# Side-chain swaps in a nanobody against a DUF1311 domain-containing protein

The target is a DUF1311 domain-containing protein from the Vibrio harveyi group.

Target sequence: MDDPKELTSIKEALVMQNLLSKGSSYVCKETAFQRCFGFDSTRKCEQALEPYTKSCQSLMAREIKKQKDKFDSKDALKNAFLFYTGCLMGTYAEENHFERTEVLQCMKSK

Starting nanobody, numbered sequentially like the target: DVQLVESGGGLVHPGGSLRLSCAASGRDVDKFIMGWFRQAPGKDREFVAAISASGRSTYYADSVQGRFTISRDNDKNSVYLQMNSLKPEDTAVYYCAATIDWLLIEEPDAYGYWGRGTQVTVSS

Structure prediction before any mutation:
Amino acid sequence: MDDPKELTSIKEALVMQNLLSKGSSYVCKETAFQRCFGFDSTRKCEQALEPYTKSCQSLMAREIKKQKDKFDSKDALKNAFLFYTGCLMGTYAEENHFERTEVLQCMKSK
Amino acid sequence: DVQLVESGGGLVHPGGSLRLSCAASGRDVDKFIMGWFRQAPGKDREFVAAISASGRSTYYADSVQGRFTISRDNDKNSVYLQMNSLKPEDTAVYYCAATIDWLLIEEPDAYGYWGRGTQVTVSS
Repeated sequence: MDDPKELTSIKEALVMQNLLSKGSSYVCKETAFQRCFGFDSTRKCEQALEPYTKSCQSLMAREIKKQKDKFDSKDALKNAFLFYTGCLMGTYAEENHFERTEVLQCMKSK
Repeated sequence: DVQLVESGGGLVHPGGSLRLSCAASGRDVDKFIMGWFRQAPGKDREFVAAISASGRSTYYADSVQGRFTISRDNDKNSVYLQMNSLKPEDTAVYYCAATIDWLLIEEPDAYGYWGRGTQVTVSS
């Protein structure tokens, strides 16, 4: 018989493993992201984000643990991905002096 | 994990000034975006201001733009809200909060860590 707390821990681990396995490639395949930050390929985008992937994954794992109710739904992977994506984009934007309002406006246009 | 403690609230007359502080503790607190929210009686929490992890970028609600200034000191793991030209409408409990979600910094639901709040009362 599965312990409800143990099942929740396994689900959290699976979410984290999925995020780790994707690194930055899911974010970098977004054409709007490449265009708005000036990358000319997915590979160059992944190289630029690589320094931040482990830090953002660690922070996201802590956030998932704290917000178990929020990430126990069928939307758990989506919510974790949005947090992780926000961390990667924000950290890169800050380090490279991109203005948040301009980036968000750029990403809305196609 | 991350713990946030607000201080500096109080009673002040309209037109006055007040400075709120938020002491942050825990691992990697300098990696978080820090925000201030407020909640007046009978109303939802509303965004006031946010500051990036580095402290280089600041964001303000329209209602406080030009009157409030957010800042941070990562050596002291502290965040500040300088509130000038205070109005009765600024009366609320003010909360410090932390997130990593750069996309949704105005949304209370994006913040995973919250302080207990400090009362600010602006009364003639």

None of these binders has been made or assayed, and all structures and binding effects are computed predictions.

## Tyrosine in place of Asp28

With tyrosine in place of Asp28 in CDR1, the nanobody is expected to be a much weaker binder. The aspartate forms a salt bridge with target Arg62, which a neutral aromatic ring cannot reproduce. The mutant cannot be placed reliably on the target, and the starting design remains the baseline.

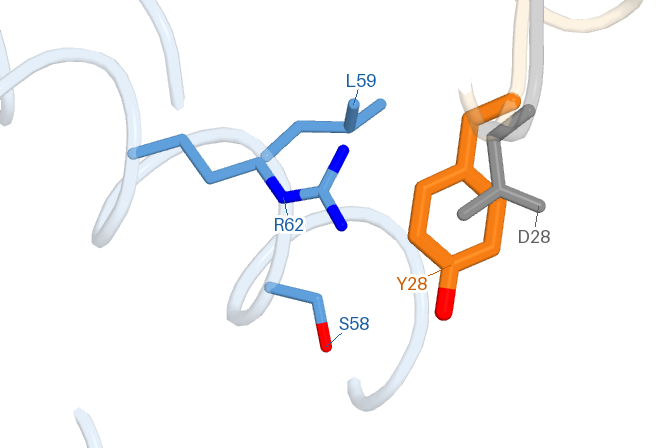
Tyrosine (orange, new side chain) replaces Asp28 (gray, old side chain), with target Ser58, Leu59 and Arg62 in blue. Dashes in these pictures mark polar contacts in a single prediction; the text counts only contacts that most of the models share.

## Glutamate in place of Asp28

Glutamate at the same position is expected to hurt binding. The salt bridge to target Arg62 survives, so the contacts do not explain the decline. The longer, more flexible side chain may simply fit less well than aspartate, which stays.

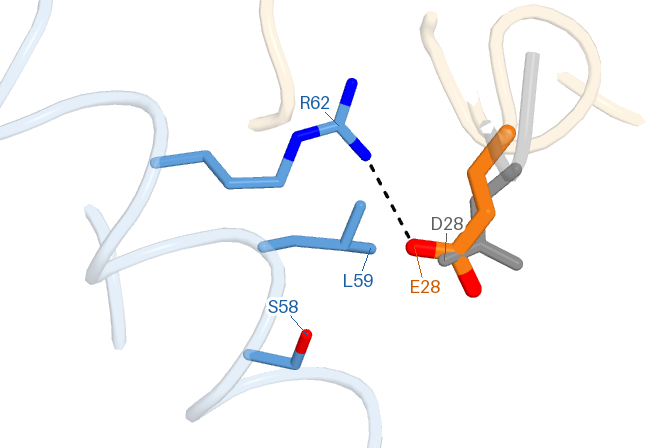
Glutamate replaces Asp28, with target Ser58, Leu59 and Arg62.

## Phenylalanine in place of Ile100

Predicted affinity falls sharply with phenylalanine in place of Ile100 in CDR3. The isoleucine nestles against target Leu59, Met60, Phe83 and Cys87, and its backbone hydrogen-bonds to that of Cys87. The mutant has no dependable binding geometry, suggesting that this nonpolar patch is selective about shape.

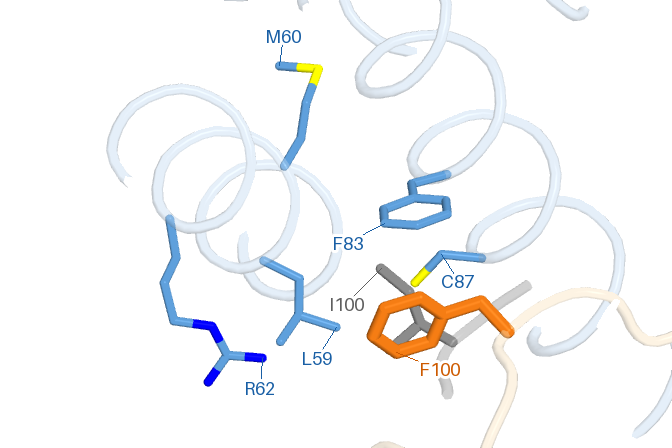
Phenylalanine replaces Ile100, with target Leu59, Met60, Arg62, Phe83 and Cys87.

## Leucine in place of Phe32

Leucine in place of Phe32 in CDR1 gives a poorer predicted binder. The ring rests against target Leu59, whereas leucine only grazes Leu59 and Arg62. The salt bridges from binder Asp1 and Asp28 to target Arg62 also disappear. The smaller side chain appears to give up contact without offering anything in return.

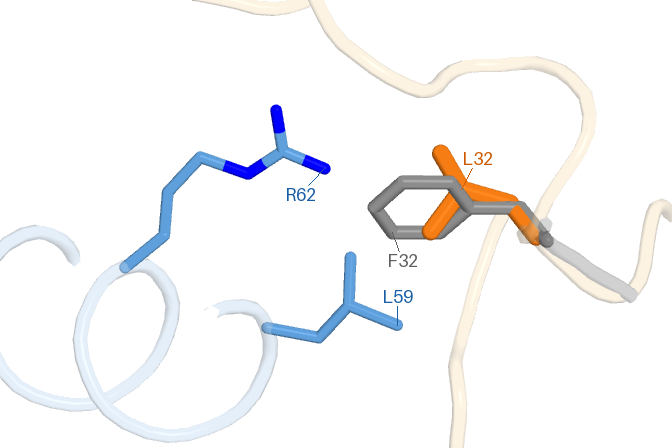
Leucine replaces Phe32, with target Leu59 and Arg62.

## Leucine in place of Ile100

Leucine in place of Ile100 is expected to hurt binding severely. No trustworthy arrangement of the complex emerges to replace the isoleucine's fit against target Leu59, Met60, Phe83 and Cys87. The two residues are isomers, so the position of the branch probably matters as well as size and hydrophobicity.

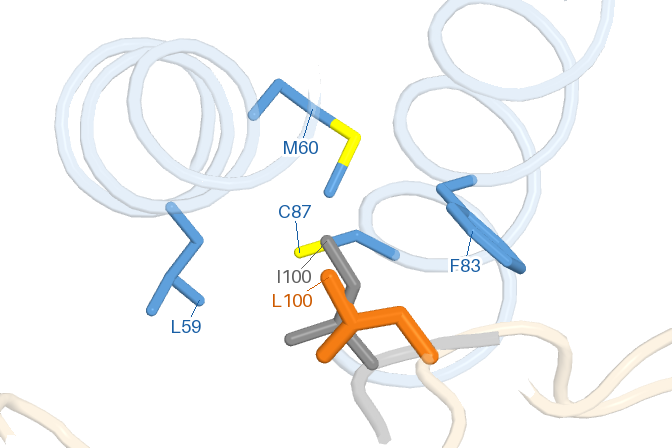
Leucine replaces Ile100, with target Leu59, Met60, Phe83 and Cys87.

## Tyrosine in place of Ile100

The mutant with tyrosine in place of Ile100 is a far poorer predicted binder. Its placement is too uncertain for contacts to be assigned. A bulky ring with a polar hydroxyl is plausibly a poor match for the nonpolar surface around target Met60 and Phe83.

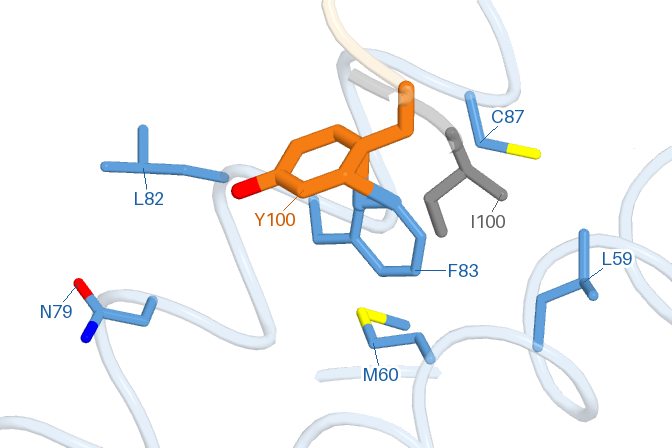
Tyrosine replaces Ile100, with target Leu59, Met60, Asn79, Leu82, Phe83 and Cys87.

## Aspartate in place of Glu106

Predicted affinity falls with aspartate in place of Glu106 in CDR3. Glutamate forms a salt bridge with target Arg100, while aspartate makes only glancing contact. The charge is unchanged, so the likely cause is the reach lost with one methylene group. The baseline is still the starting design.

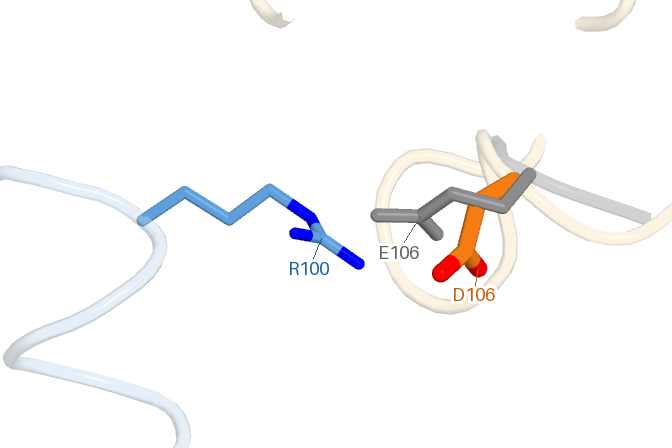
Aspartate replaces Glu106, with target Arg100.

## Arginine in place of Ser54

Arginine in place of Ser54 in CDR2 is expected to help binding, and this mutant becomes the baseline. Serine hydrogen-bonds to target Glu94. Arginine lies against that glutamate, bonds to it through its backbone, and adds a salt bridge to target Glu95.

The neighboring contacts rearrange too. Binder Gly55 and Arg56 gain backbone hydrogen bonds to Glu94, and Arg56 settles against it, while binder Ser52 loses its packing there and Ser57 its hydrogen bond. A long cation suits this acidic patch, although the gain could also come from the altered loop contacts.

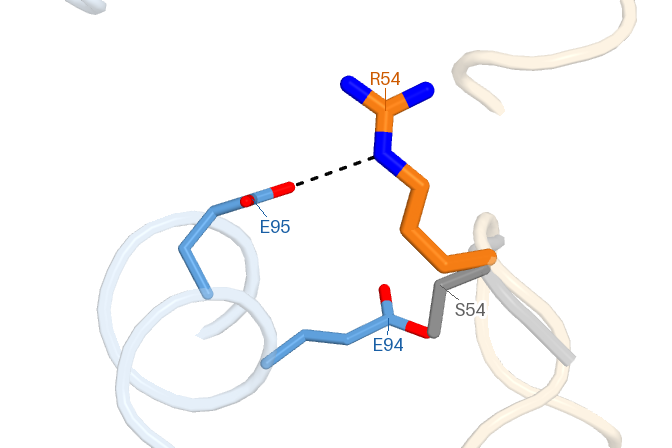
Arginine replaces Ser54, with target Glu94 and Glu95.

## Arginine in place of Phe32

With arginine in place of Phe32, the nanobody is expected to be a stronger binder, and the swap joins Arg54 in the baseline. The ring's contact with target Leu59 gives way to a salt bridge with target Glu63. Binder Asp28 now leans on Leu59, and binder Ser52 regains its packing against target Glu94. These gains apparently outweigh the closeness of the new positive charge to target Arg62. Unlike leucine, arginine supplies an interaction to make up for the ring.

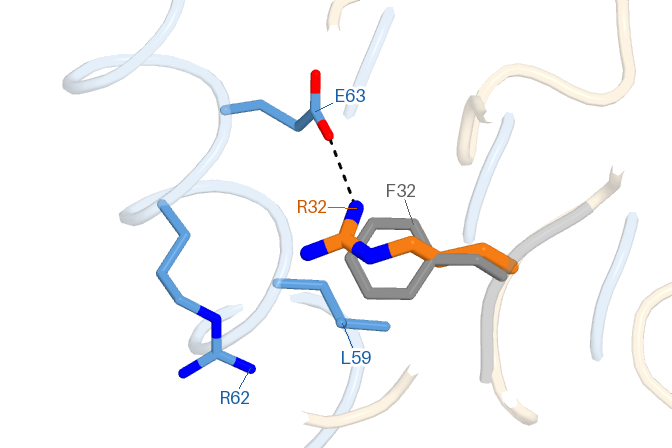
Arginine replaces Phe32, with target Leu59, Arg62 and Glu63.

## Aspartate in place of Ile100

Aspartate in place of Ile100 makes predicted affinity fall steeply. The complex is no longer modelled with any certainty. A carboxylate would be costly to strip of water against target Leu59, Met60 and Phe83, and it lacks the isoleucine's nonpolar surface.

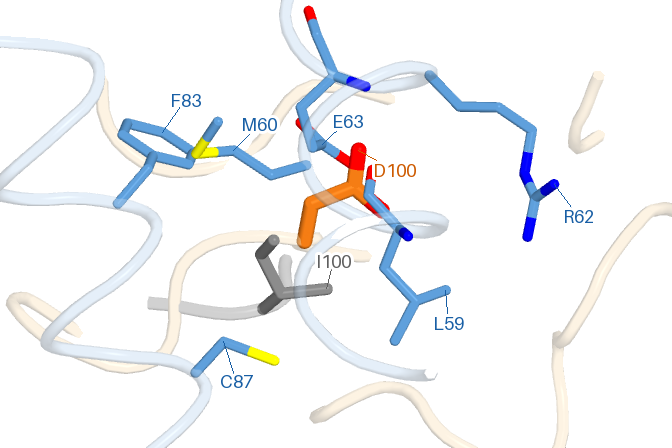
Aspartate replaces Ile100, overlaid on the earlier design's pose, with target Leu59, Met60, Arg62, Glu63, Phe83 and Cys87.

## Serine in place of Ala110

Serine in place of Ala110 in CDR3 yields a much poorer predicted binder. Both residues only brush target Gln67 and Phe83, so local contacts offer no explanation. The losses appear in CDR2, where Ser52 no longer lies against target Glu94, and Ala53 and Gly55 lose backbone hydrogen bonds to it. The added hydroxyl may shift how the nanobody sits.

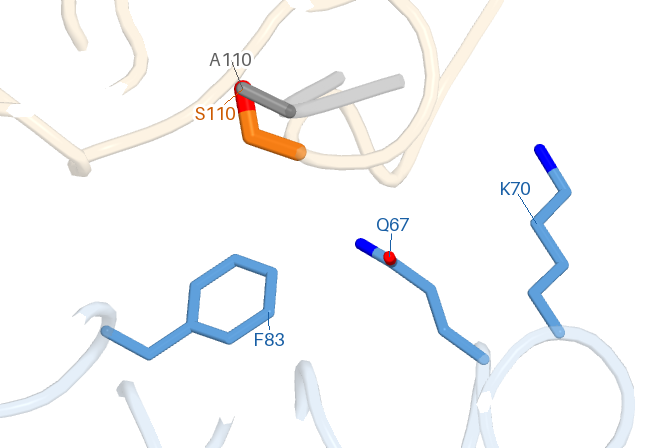
Serine replaces Ala110, with target Gln67, Lys70 and Phe83.

## Valine in place of Ile100

Valine in place of Ile100 is expected to hurt binding greatly. It keeps the contacts with target Leu59, Phe83 and Cys87, including the backbone hydrogen bond, but no longer reaches Met60. Binder Lys31 also loses its contact with target Leu59. Valine branches like isoleucine but is a carbon shorter, which suggests that the site needs both the branching and the length.

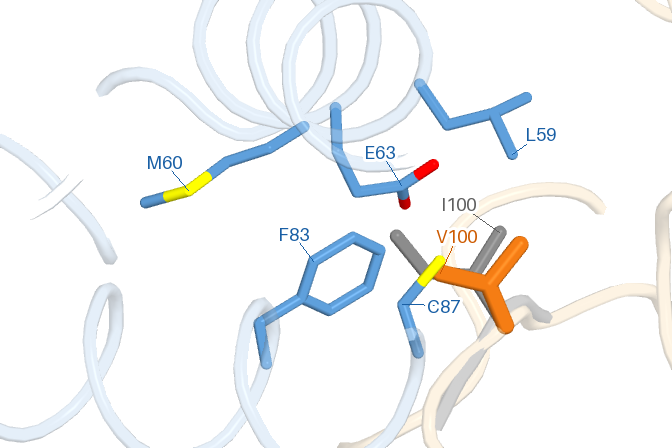
Valine replaces Ile100, with target Leu59, Met60, Glu63, Phe83 and Cys87.

## Alanine in place of Thr99

With alanine in place of Thr99 in CDR3, the nanobody is expected to be a far weaker binder. The threonine has no consistent contact with the target, yet the mutant lacks a well-defined binding mode. Direct contacts cannot account for this, and Thr99 may instead support the loop that presents binder Ile100.

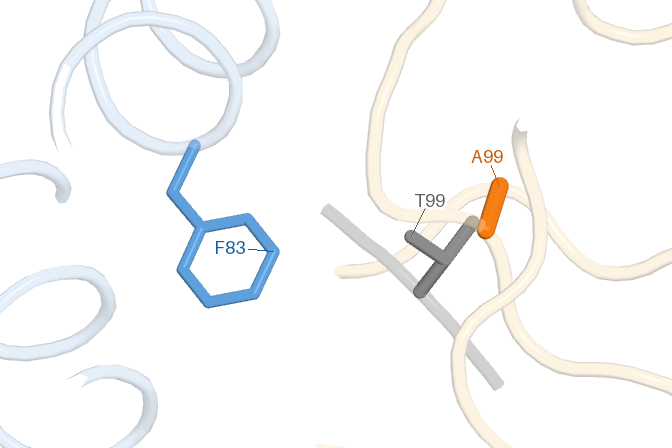
Alanine replaces Thr99, with target Phe83.

## Asparagine in place of Asp101

Predicted affinity rises with asparagine in place of Asp101 in CDR3, and the swap is carried forward with Arg32 and Arg54. Both side chains lie against target Phe83, so the contacts do not reveal the cause. A neutral amide of similar shape is probably easier to bury beside an aromatic ring than a charged carboxylate.

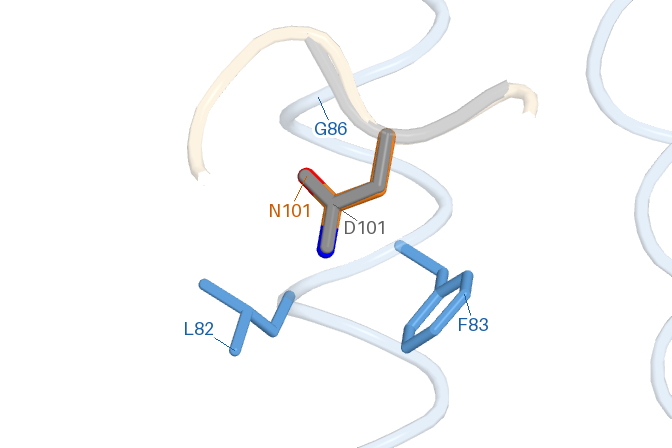
Asparagine replaces Asp101, with target Leu82, Phe83 and Gly86.

## Tyrosine in place of Thr99

Tyrosine in place of Thr99 is expected to hurt binding badly. In the current baseline, threonine only skims target Phe83, and the mutant's position on the target is unresolved. That both a smaller and a larger residue fare poorly is consistent with a role for threonine in shaping CDR3.

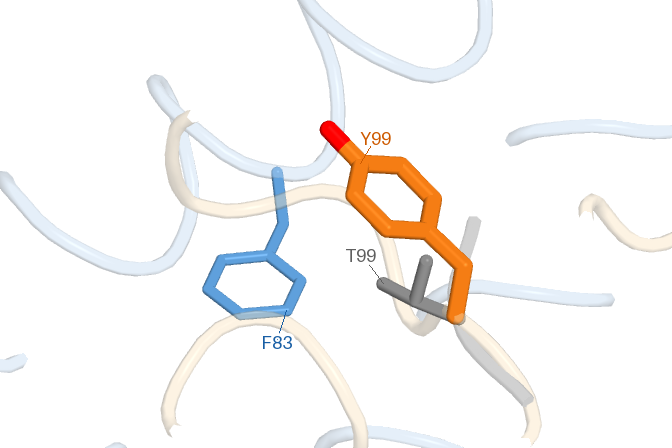
Tyrosine replaces Thr99, overlaid on the earlier design's pose, with target Phe83.

## Serine in place of Arg54

Restoring serine in place of Arg54 leaves predicted affinity about the same, and arginine is retained. The salt bridge to target Glu95 goes, as do backbone hydrogen bonds from binder residues 53 to 56 to target Glu94. In exchange, binder Ser54 and Ser57 hydrogen-bond to Glu94, and binder Arg56 forms a salt bridge with it. CDR2 seems to have two comparable ways of holding this glutamate, so the earlier advantage of arginine is not evident once Arg32 and Asn101 are present.

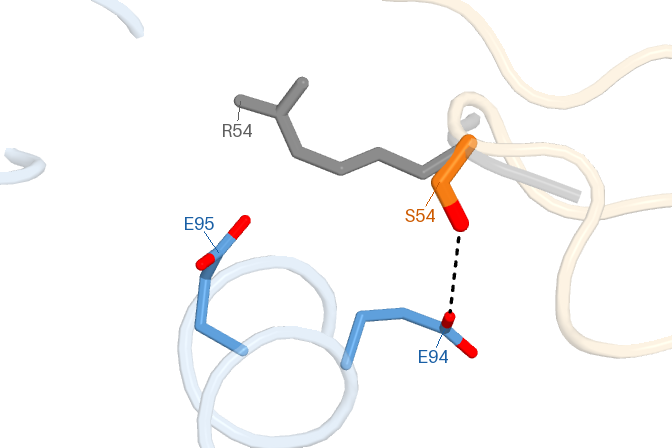
Serine replaces Arg54, with target Glu94 and Glu95.

## Threonine in place of Arg27

Threonine in place of Arg27 in CDR1 is expected to make little difference to binding. The arginine sits near the like charge of target Arg62, whereas threonine rests against that residue. Removing the apparent repulsion brings no clear benefit, perhaps because a flexible arginine can keep its charge solvated. The baseline keeps Arg27.

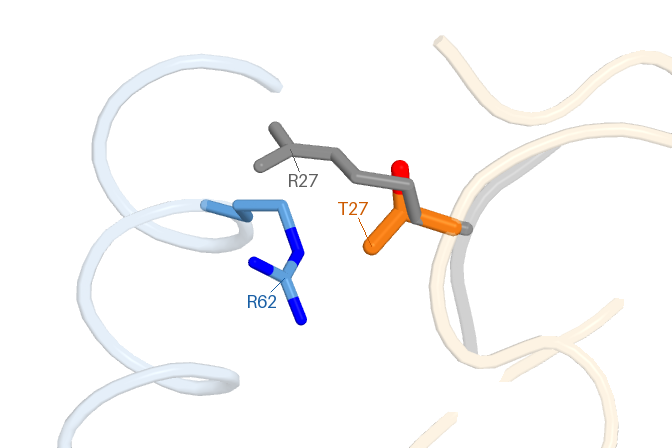
Threonine replaces Arg27, with target Arg62.

## Aspartate in place of Gly112

Aspartate in place of Gly112 in CDR3 produces a far poorer predicted binder. Glycine makes only slight contact with target Glu63, Lys66 and Gln67. Aspartate gains a backbone hydrogen bond to Lys66 but presses its negative charge against Glu63, the partner of binder Arg32. Repulsion, and possibly the loss of glycine's backbone freedom, seem to outweigh the new bond.

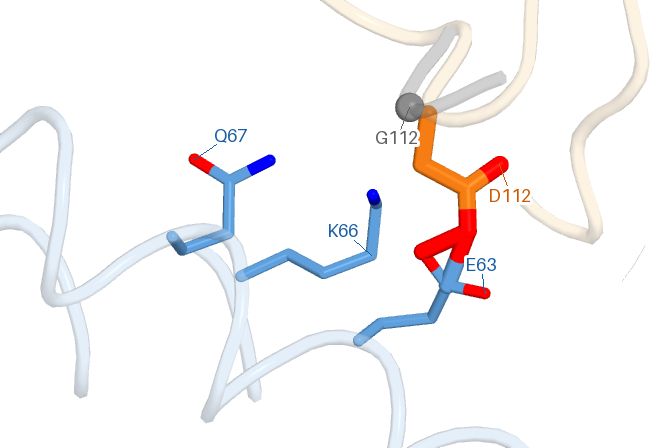
Aspartate replaces Gly112, with target Glu63, Lys66 and Gln67.

## Glycine in place of Ser52

Predicted affinity is essentially unchanged with glycine in place of Ser52 in CDR2. Serine touches and hydrogen-bonds to target Glu94, which glycine scarcely contacts. Binder Arg56 loses its bond to the Glu94 backbone, but the backbone of binder Ser57 gains one to that residue, which may compensate. The baseline keeps Ser52.

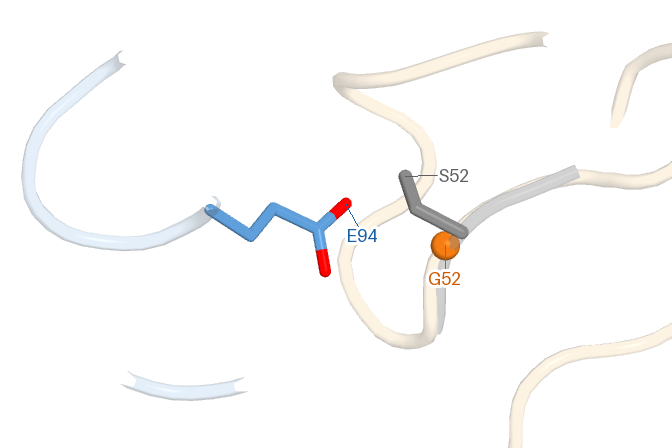
Glycine replaces Ser52, with target Glu94.

## The resulting design and the target's preferences

The best design carries arginine in place of Phe32, arginine in place of Ser54 and asparagine in place of Asp101. It is expected to be a much stronger binder than the starting nanobody, and its interface is modelled with confidence.

Final sequence: DVQLVESGGGLVHPGGSLRLSCAASGRDVDKRIMGWFRQAPGKDREFVAAISARGRSTYYADSVQGRFTISRDNDKNSVYLQMNSLKPEDTAVYYCAATINWLLIEEPDAYGYWGRGTQVTVSS

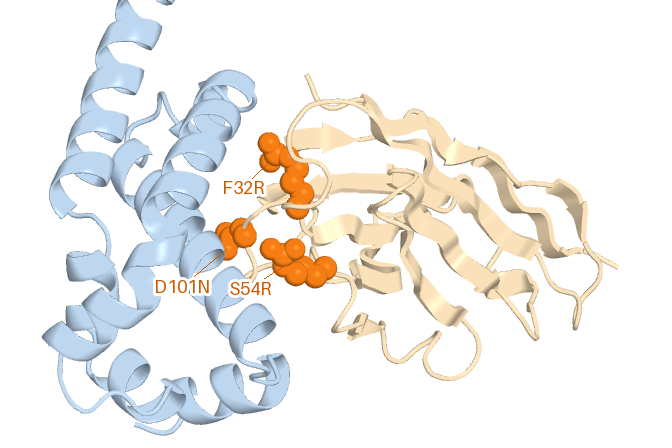
The final complex shows the target in pale blue, the binder in pale orange and the side chains that differ from the start as orange spheres.

The predictions favor a closely fitted nonpolar center on the target's helices. At binder position 100, facing target Leu59, Met60 and Cys87, isoleucine outperforms every alternative tried. Beside it, neutral Asn101 is preferred to aspartate against target Phe83. Binder Trp102 and Leu103 extend the contact over target Gly86 and Met89 and make backbone hydrogen bonds to target Arg100, although neither was varied.

Around this center, the predictions favor opposite charges of suitable length: binder Asp28 for target Arg62, Arg32 for target Glu63, and Glu106 for target Arg100. Binder Asp109, also unvaried, pairs with target Lys70. Target Glu94 accepts several hydrogen-bonding arrangements from CDR2, where arginine or serine serves at position 54 and serine or glycine at 52. Position 27 likewise takes arginine or threonine.

The predictions argue against reshaping Ile100, changing the length of the acids at binder positions 28 and 106, or placing a carboxylate against target Phe83 or Glu63. They also favor preserving binder Thr99, Ala110 and Gly112, which make little contact with the target but tolerate none of the swaps tried.